A methionine on one strand of the target, an FHA domain-containing protein from an uncultured Parolsenella species, lies against a cluster of side chains from a 63-residue minibinder. Nearby, the binder's fourth strand pairs with the target's backbone, and its second helix covers a target proline. All structures and outcomes here are computed rather than measured, with each change in binding reflecting how a model rates the predicted interface.

Target sequence: MSPSCVRVSCGDMTVPMEVGKEGLVLGREPGCDVVIDHPEVAARHLVLLFRDGVLFAQGLGAANSVLVNGWVLAGLCPLRCGDVVEVRGAGVTIRPWPAAGGRG

Starting binder: MKVEEVKEKGEIIEKLPNYTIYRYKIGNGFLVVFENKKGENIMVRLKTDRQIRRQIELLKLSQ

Folding the sequences together gives this model.
């Protein structure tokens, strides 16, 4: 089974990233896995986790700082293809992206 | 460390039609900057050269 992937977007920039079993932390702090230097991004803003074949998102920063499909993220939220995770006020989005076509 | 320092002190490890990729070694891995032609960028931290190569291959496949 391939690891789950996401597309991380900022402006016209989009980069696919694997979310391994260790997870993927997005934040301003250089120790994060994805580092975004923006005033609206907390030191550690959110984490993506891949567990039992399911991708999850969880906020780590200020309450109400992460949206999933326009709704404020609370707790650990399972993600599916088509979901959009937004870092509120930072112009950063994260979309689940299935690795390779998977037809076969 | 900031994106500009990675670009100044690091090395270009890949040039693709739409992206330039920089790598800078740090104590516990690498800082890797993906930059488009407009100068927009995303910086990621990866632990090994193997992870860097895998991320670059994913980027190539997504183009």
């Amino acid at each position: 089974m391939s690891p789950s992937c996401v597309r991380v977007s900022c402006g016209d920039m989009t980069v696919p990233m694997e979310v391994g079993k260790e997870g993927l932390v997005l934040g301003r702090e250089p120790g994060c896995d994805v580092v975004i230097d923006h005033p609206e991004v907390a030191a550690r803003h959110l984490v993506l986790l891949f567990r039992d074949g399911v991708l999850f998102a969880q906020g780590l920063g200020a309450a109400n700082s992460v949206l999933v499909n326009g709704w404020v993220l609370a707790g650990l939220c399972p993600l599916r293809c088509g979901d959009v995770v937004e870092v509120r006020g930072a112009g950063v989005t994260i979309r689940p992206w299935p690795a390779a076509g998977g037809r076969g | 460390m900031k994106v500009e320092e990675v670009k100044e002190k690091g090395e270009i490890i890949e040039k693709l039609p739409n992206y330039t990729i920089y790598r800078y070694k740090i104590g516990n891995g690498f800082l890797v900057v993906f930059e488009n032609k407009k100068g927009e960028n995303i910086m990621v931290r990866l632990k090994t050269d193997r992870q860097i190569r895998r991320q670059i291959e994913l980027l190539k496949l997504s183009q």

Each mutant is built on the current lead and compared with it, beginning with the starting binder. Mutated residues always belong to the binder, and the partners they touch belong to the target.

What follows from Arg54→Phe and Leu58→Ala, both in the second helix? Arg54 forms a salt bridge with the target's Glu18, while Leu58 rests against Cys5, Pro16, Glu18 and Trp97.

Result: The mutant is predicted to bind worse and is set aside. Phe54 finds no lasting partner, and Ala58 reaches only Pro16. The lost charge pair, the reduced hydrophobic coverage or both could be responsible.

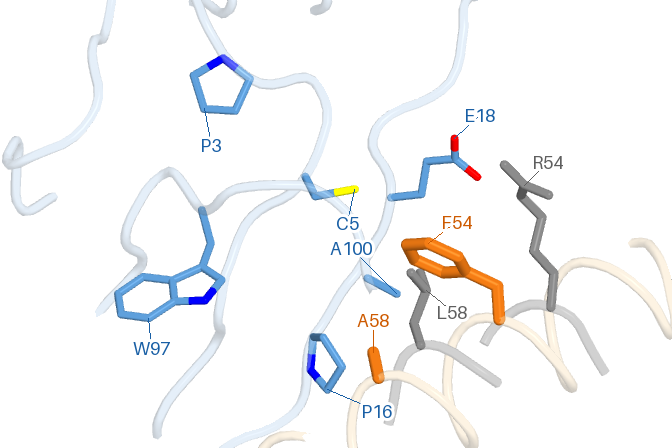
Arg54→Phe and Leu58→Ala near target Cys5, Pro16, Glu18 and Trp97, with old side chains gray, new ones orange and target residues blue. Throughout, dashed lines are the polar contacts of just the one model drawn; the text counts only contacts that most of the models share.

How do Glu40→Gln and Asn41→Ser fare in the fourth strand? Glu40 touches the target's Gly11 and Asp12 and hydrogen-bonds to the Asp12 backbone, bringing two negative charges close. Asn41 only grazes Met13.

Result: The pair is predicted to be tolerated, with essentially no change, so the lead stays. Gln40 keeps the hydrogen bond but loses the packing, and Ser41 still grazes Met13. Relief of charge repulsion may offset the lost contact.

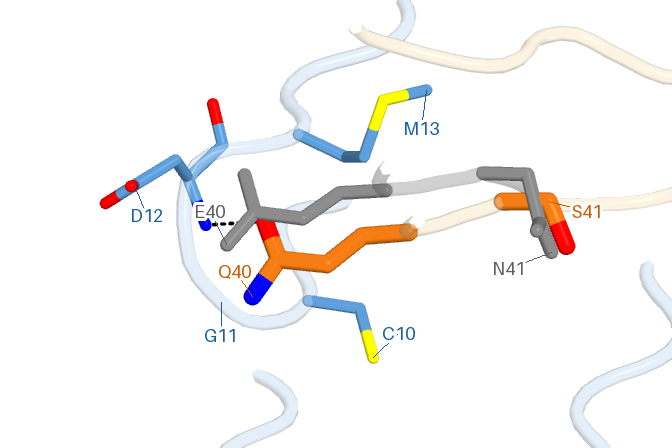
Glu40→Gln and Asn41→Ser beside target Gly11, Asp12 and Met13.

What happens with Phe34→Ile and Asn41→Thr? Phe34, in the third strand, lies against the target's Met13 and Val15, while Asn41 hardly reaches Met13.

Result: Predicted affinity rises, and this mutant becomes the current lead. Both new residues keep their predecessors' partners. Elsewhere, binder Glu40 gains contact with Met13, and binder Leu59 with Val15. A smaller, strand-favoring isoleucine may let the surfaces settle together, although its effect cannot be separated from the threonine's.

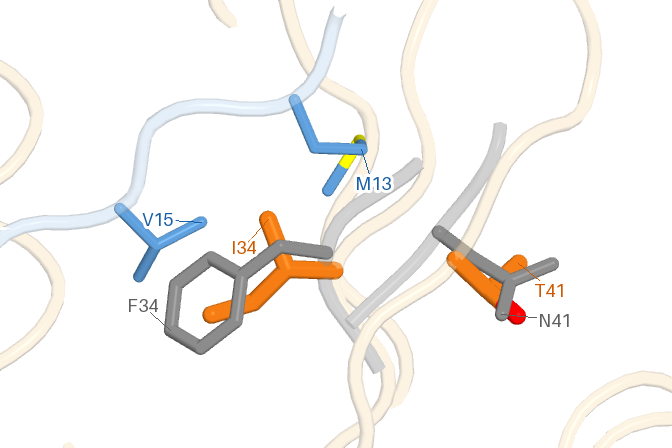
Phe34→Ile and Asn41→Thr with target Met13 and Val15.

What do Ile42→Pro and Arg45→Gln do to the fourth strand's interface? Ile42 contacts the target's Met13 and Val15. Arg45 touches Gly31 and shares a backbone hydrogen bond with Asp33.

Result: The change is computed to be unfavorable and is dropped. Pro42 trades Val15 for Cys10, and Gln45 meets Met17 with the Asp33 bond gone. Binder Met43 gains packing, but binder Tyr19 loses its hydrogen bond to Thr14. Proline lacks a backbone NH and may distort the strand, shifting the interface.

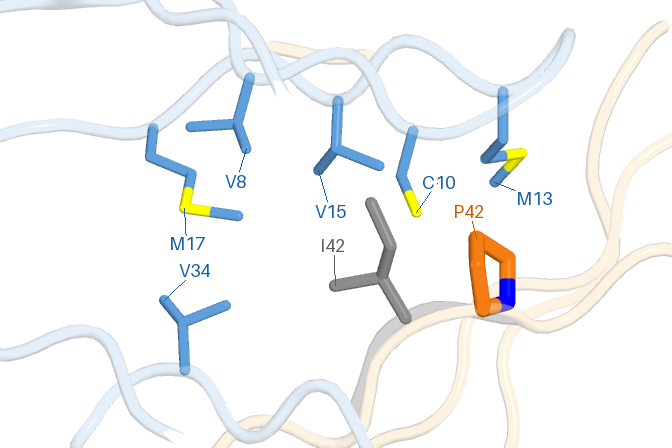
Ile42→Pro among target Cys10, Met13 and Val15.

Do Val3→Ala and Thr41→Asn make a difference? Val3, in the first helix, has no persistent target contact. Thr41 skims the target's Met13, and asparagine is the starting residue there.

Result: This mutant is predicted to bind better and takes over as the current lead. Ala3 has no steady partner either, and Asn41 remains marginal, though binder Ile42 now reaches the target's Ile36. The contacts at the mutated positions do not explain the gain.

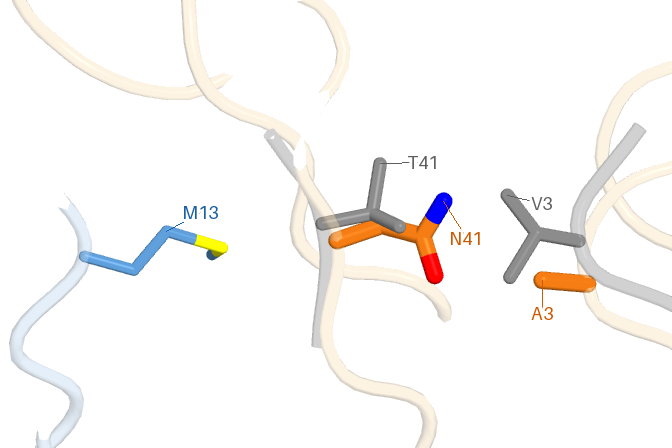
Val3→Ala and Thr41→Asn, shown with target Met13.

How does the lead respond to Glu40→Tyr and Arg54→Asn? Glu40 bonds to the backbone of the target's Asp12 and touches Met13, while Arg54 pairs with Glu18.

Result: Predicted affinity falls sharply, and the lead is unchanged. Tyr40 lies against Asp12 and Met13 without the hydrogen bond, and Asn54 scarcely reaches Glu18. Aromatic packing apparently cannot make up for losing polar interactions at both positions.

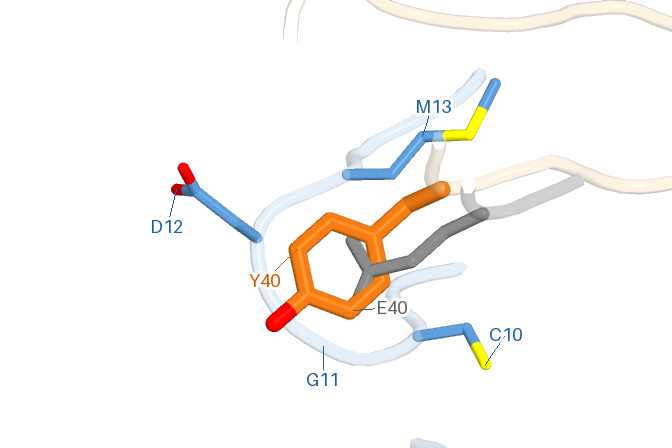
Glu40→Tyr beside target Cys10, Gly11, Asp12 and Met13.

What comes of aromatic rings near the binder's ends, Lys2→Tyr and Ser62→Phe? Lys2, in a loop, has no regular partner. Ser62, in the second helix, touches the target's Pro16 and Trp97.

Result: The mutant is predicted to bind worse and is not kept. Tyr2 hydrogen-bonds to the Arg28 backbone and meets Pro30, Val35 and Asp37, while Phe62 adds Arg7. However, binder Lys38, Ile42 and Leu59 lose packing against Asp12, Ile36 and Pro16, respectively. New peripheral contacts may come at the expense of the central fit.

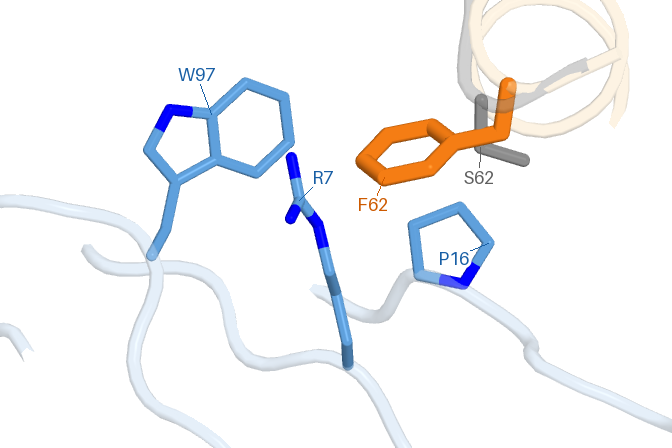
Ser62→Phe with target Arg7, Pro16 and Trp97.

What is the effect of Asn36→Arg with Met43→Ile? Asn36, in the third strand, touches the target's Met13. Met43, in the fourth, lies against Val35 and pairs with its backbone.

Result: The combination is predicted to be severely damaging and is discarded. Ile43 preserves both Val35 interactions, and Arg36 touches Asp12 as well as Met13. Binder Lys38 loses its salt bridge to Asp12, and binder Val44 loses contact with Val34. Arginine may displace the lysine, while branched isoleucine could disturb the strand's fit.

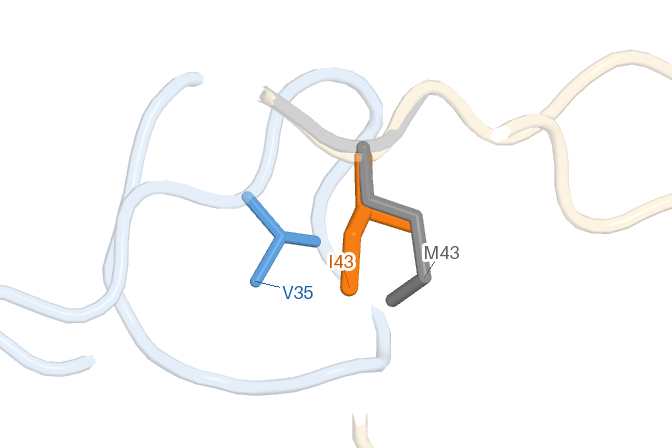
Met43→Ile against target Val35.

Where do Tyr19→Ile and Arg54→Tyr take the design? Tyr19, in the second strand, contacts the target's Met13 and hydrogen-bonds to the Thr14 backbone. Arg54 supplies the salt bridge to Glu18.

Result: Predicted affinity falls, so neither mutation carries forward. Ile19 retains Met13, but its side chain cannot hydrogen-bond, and uncharged Tyr54 only brushes Glu18. Either missing polar interaction could account for the decline.

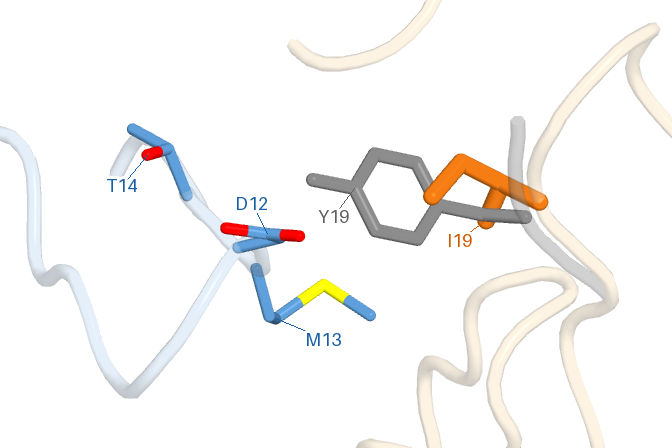
Tyr19→Ile near target Asp12, Met13 and Thr14.

What about Val44→Thr with Leu61→Tyr? Val44, in the fourth strand, sits against the target's Met17 and Val34. Leu61, in the second helix, just reaches Trp97.

Result: The pair is computed to be unfavorable, and the lead holds. Thr44 hydrogen-bonds to the Asp33 backbone in place of valine's packing, and Tyr61 has no stable contact. Threonine resembles valine in shape, so its polarity may be a poor match for this hydrophobic patch, though Tyr61 could also contribute.

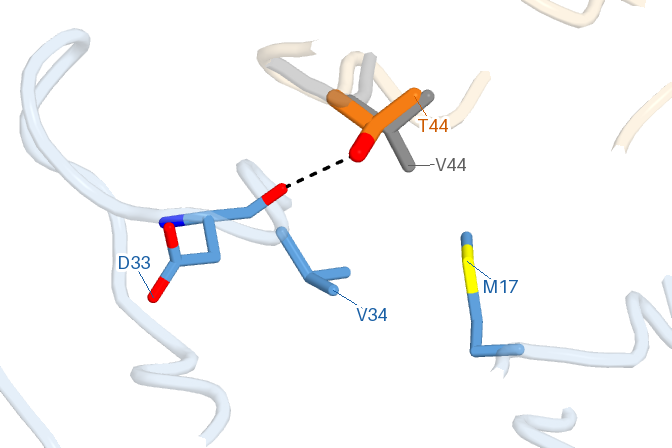
Val44→Thr among target Met17, Asp33 and Val34.

How does Ile34→Phe combine with Glu40→Gln? Ile34 touches the target's Met13 and Val15. Glu40 touches Met13 and bonds to the Asp12 backbone, close to that residue's negative charge.

Result: The mutant is predicted to bind far worse and is dropped. Gln40 keeps the bond and the packing, but Phe34 contacts only Val15, and binder Ile42, Leu58 and Leu59 lose Ile36, Met17 and Val15, respectively. Since Gln40 is tolerated in an earlier pairing, suspicion falls on the bulky ring, although the backgrounds differ.

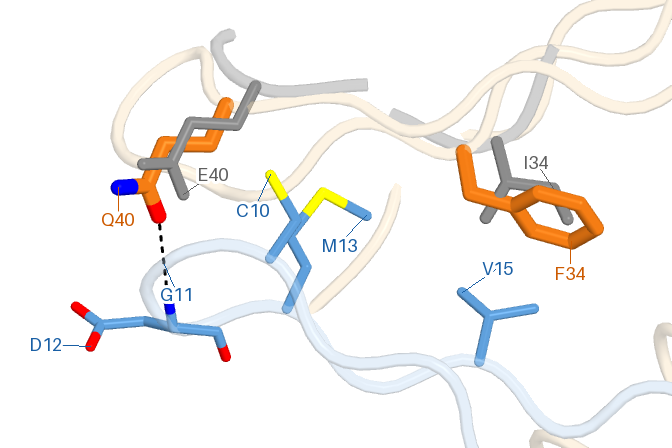
Ile34→Phe and Glu40→Gln with target Asp12, Met13 and Val15.

What follows from Glu40→Leu and Gln55→Arg? Both original residues hydrogen-bond to the target's backbone, Glu40 at Asp12 and Gln55, from the second helix, at Pro16.

Result: Predicted affinity falls steeply, leaving the lead in place. Leu40 touches Cys10 and Arg55 touches Met17, but both hydrogen bonds vanish. Those directional bonds probably help position the binder in a way that packing alone does not.

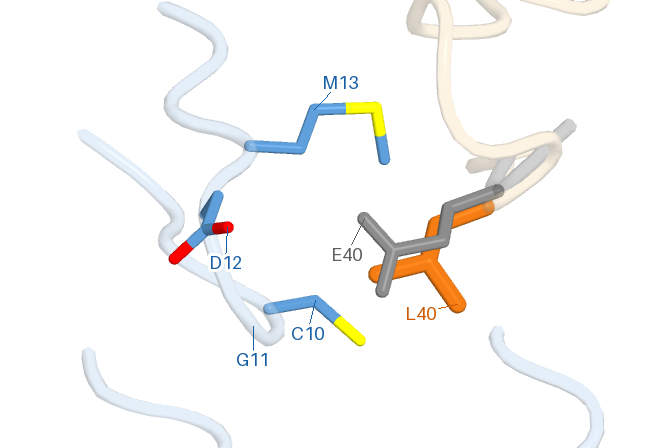
Glu40→Leu beside target Cys10, Gly11, Asp12 and Met13.

What if Ile34→Phe comes with Met43→Gln? Ile34 spans the target's Met13 and Val15, while Met43 engages Val35 through both packing and backbone pairing.

Result: This is computed to be strongly unfavorable and is not adopted. Gln43 holds the backbone bond but gives up the packing. Phe34 again misses Met13, and binder Ile42, Leu58 and Leu59 lose the same contacts as in the previous Phe34 mutant. The repetition suggests that the ring hinders a close fit, without ruling out a cost from Gln43.

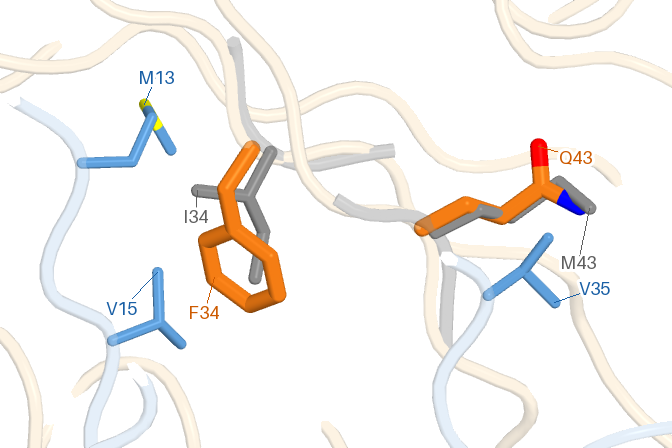
Ile34→Phe and Met43→Gln with target Met13, Val15 and Val35.

How do Val44→Pro and Gln55→Phe fare together? Val44 contacts the target's Met17 and Val34, and Gln55 bonds to the Pro16 backbone.

Result: The mutant is predicted to bind much worse and is set aside. Pro44 keeps only Met17. Phe55 spreads over Val15, Pro16 and Met17 but loses the hydrogen bond. That loss, or strain from proline in the pairing strand, plausibly outweighs the added packing.

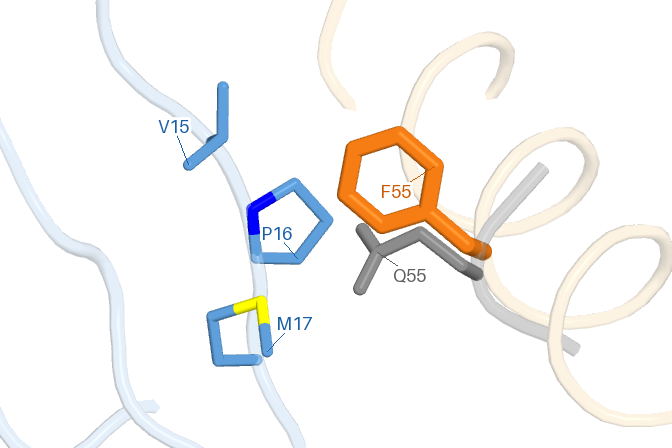
Gln55→Phe near target Val15, Pro16 and Met17.

What happens when neighbors change through Val44→Ala and Arg45→Phe? Val44 occupies the patch formed by the target's Met17 and Val34, while Arg45 pairs backbone to backbone with Asp33.

Result: The mutations are predicted to be highly damaging, and the lead stands. Phe45 preserves the backbone bond, but Ala44 makes only glancing contact with Met17, Asp33 and Val34. Alanine is probably too small, and removing a positive charge near Asp33 may add to the cost.

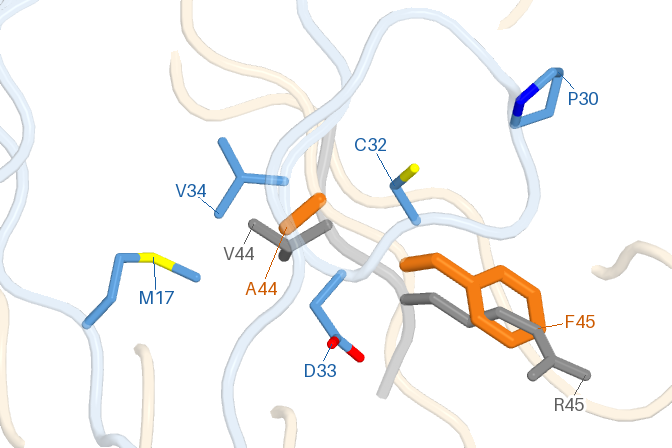
Val44→Ala and Arg45→Phe near target Met17, Asp33 and Val34.

What do Asn36→Glu and Ile42→Val bring? Asn36 touches the target's Met13, and Ile42 reaches Met13, Val15 and Ile36.

Result: Predicted affinity falls a long way, and the mutant is not kept. Glu36 still meets Met13, but the shorter Val42 loses Ile36, and binder Lys38 no longer packs against Asp12. Reduced hydrophobic reach and extra negative charge near the target's Asp12 are both plausible causes.

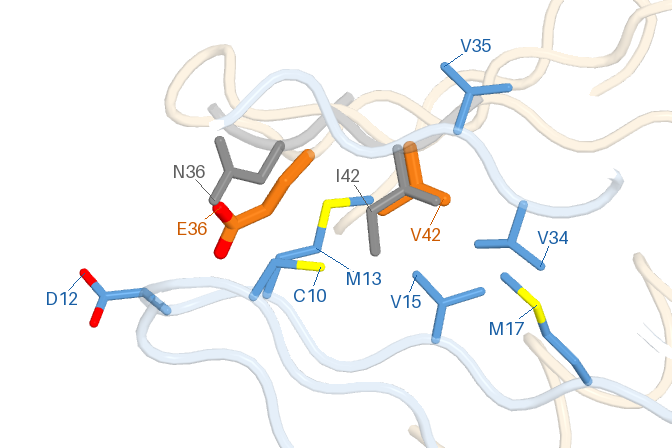
Asn36→Glu and Ile42→Val with target Asp12, Met13 and Val15.

The best design overall carries Val3→Ala and Phe34→Ile, with binder position 41 back at asparagine. It is predicted to bind far better than the starting binder, and its interface is modelled with confidence.

Final binder: MKAEEVKEKGEIIEKLPNYTIYRYKIGNGFLVVIENKKGENIMVRLKTDRQIRRQIELLKLSQ

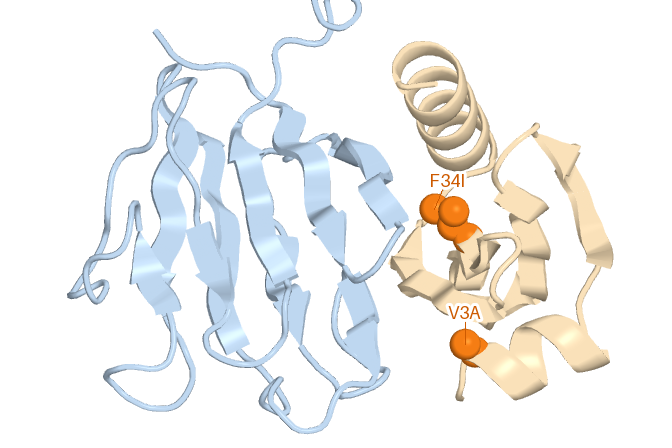
The whole final complex, with the target pale blue, the binder pale orange and the side chains from Val3→Ala and Phe34→Ile as orange spheres.

Against this target, the predictions favor a paired strand supported by medium-sized hydrophobic side chains. Binder positions 43 and 45 bond to the backbones of Val35 and Asp33. Binder Ile34 and Ile42 cover the target's Met13 and Val15, binder Val44 fits against Met17 and Val34, and the helix leucines at 58 and 59 cover Pro16.

Around this core, the predictions favor polar side chains with specific partners. Binder Tyr19, Glu40 and Gln55 hydrogen-bond to the target's backbone, with glutamine apparently acceptable at 40. Binder Lys38 and Arg54 supply positive charges for Asp12 and Glu18, while neutral asparagine suits position 36.

Because the mutations come in pairs, these individual preferences remain inferences. Taken together, the predictions argue against proline in the pairing strand, a bulky ring at 34, a charge at 36, a smaller or polar residue at 44, and giving up a hydrogen bond or salt bridge for extra hydrophobic bulk.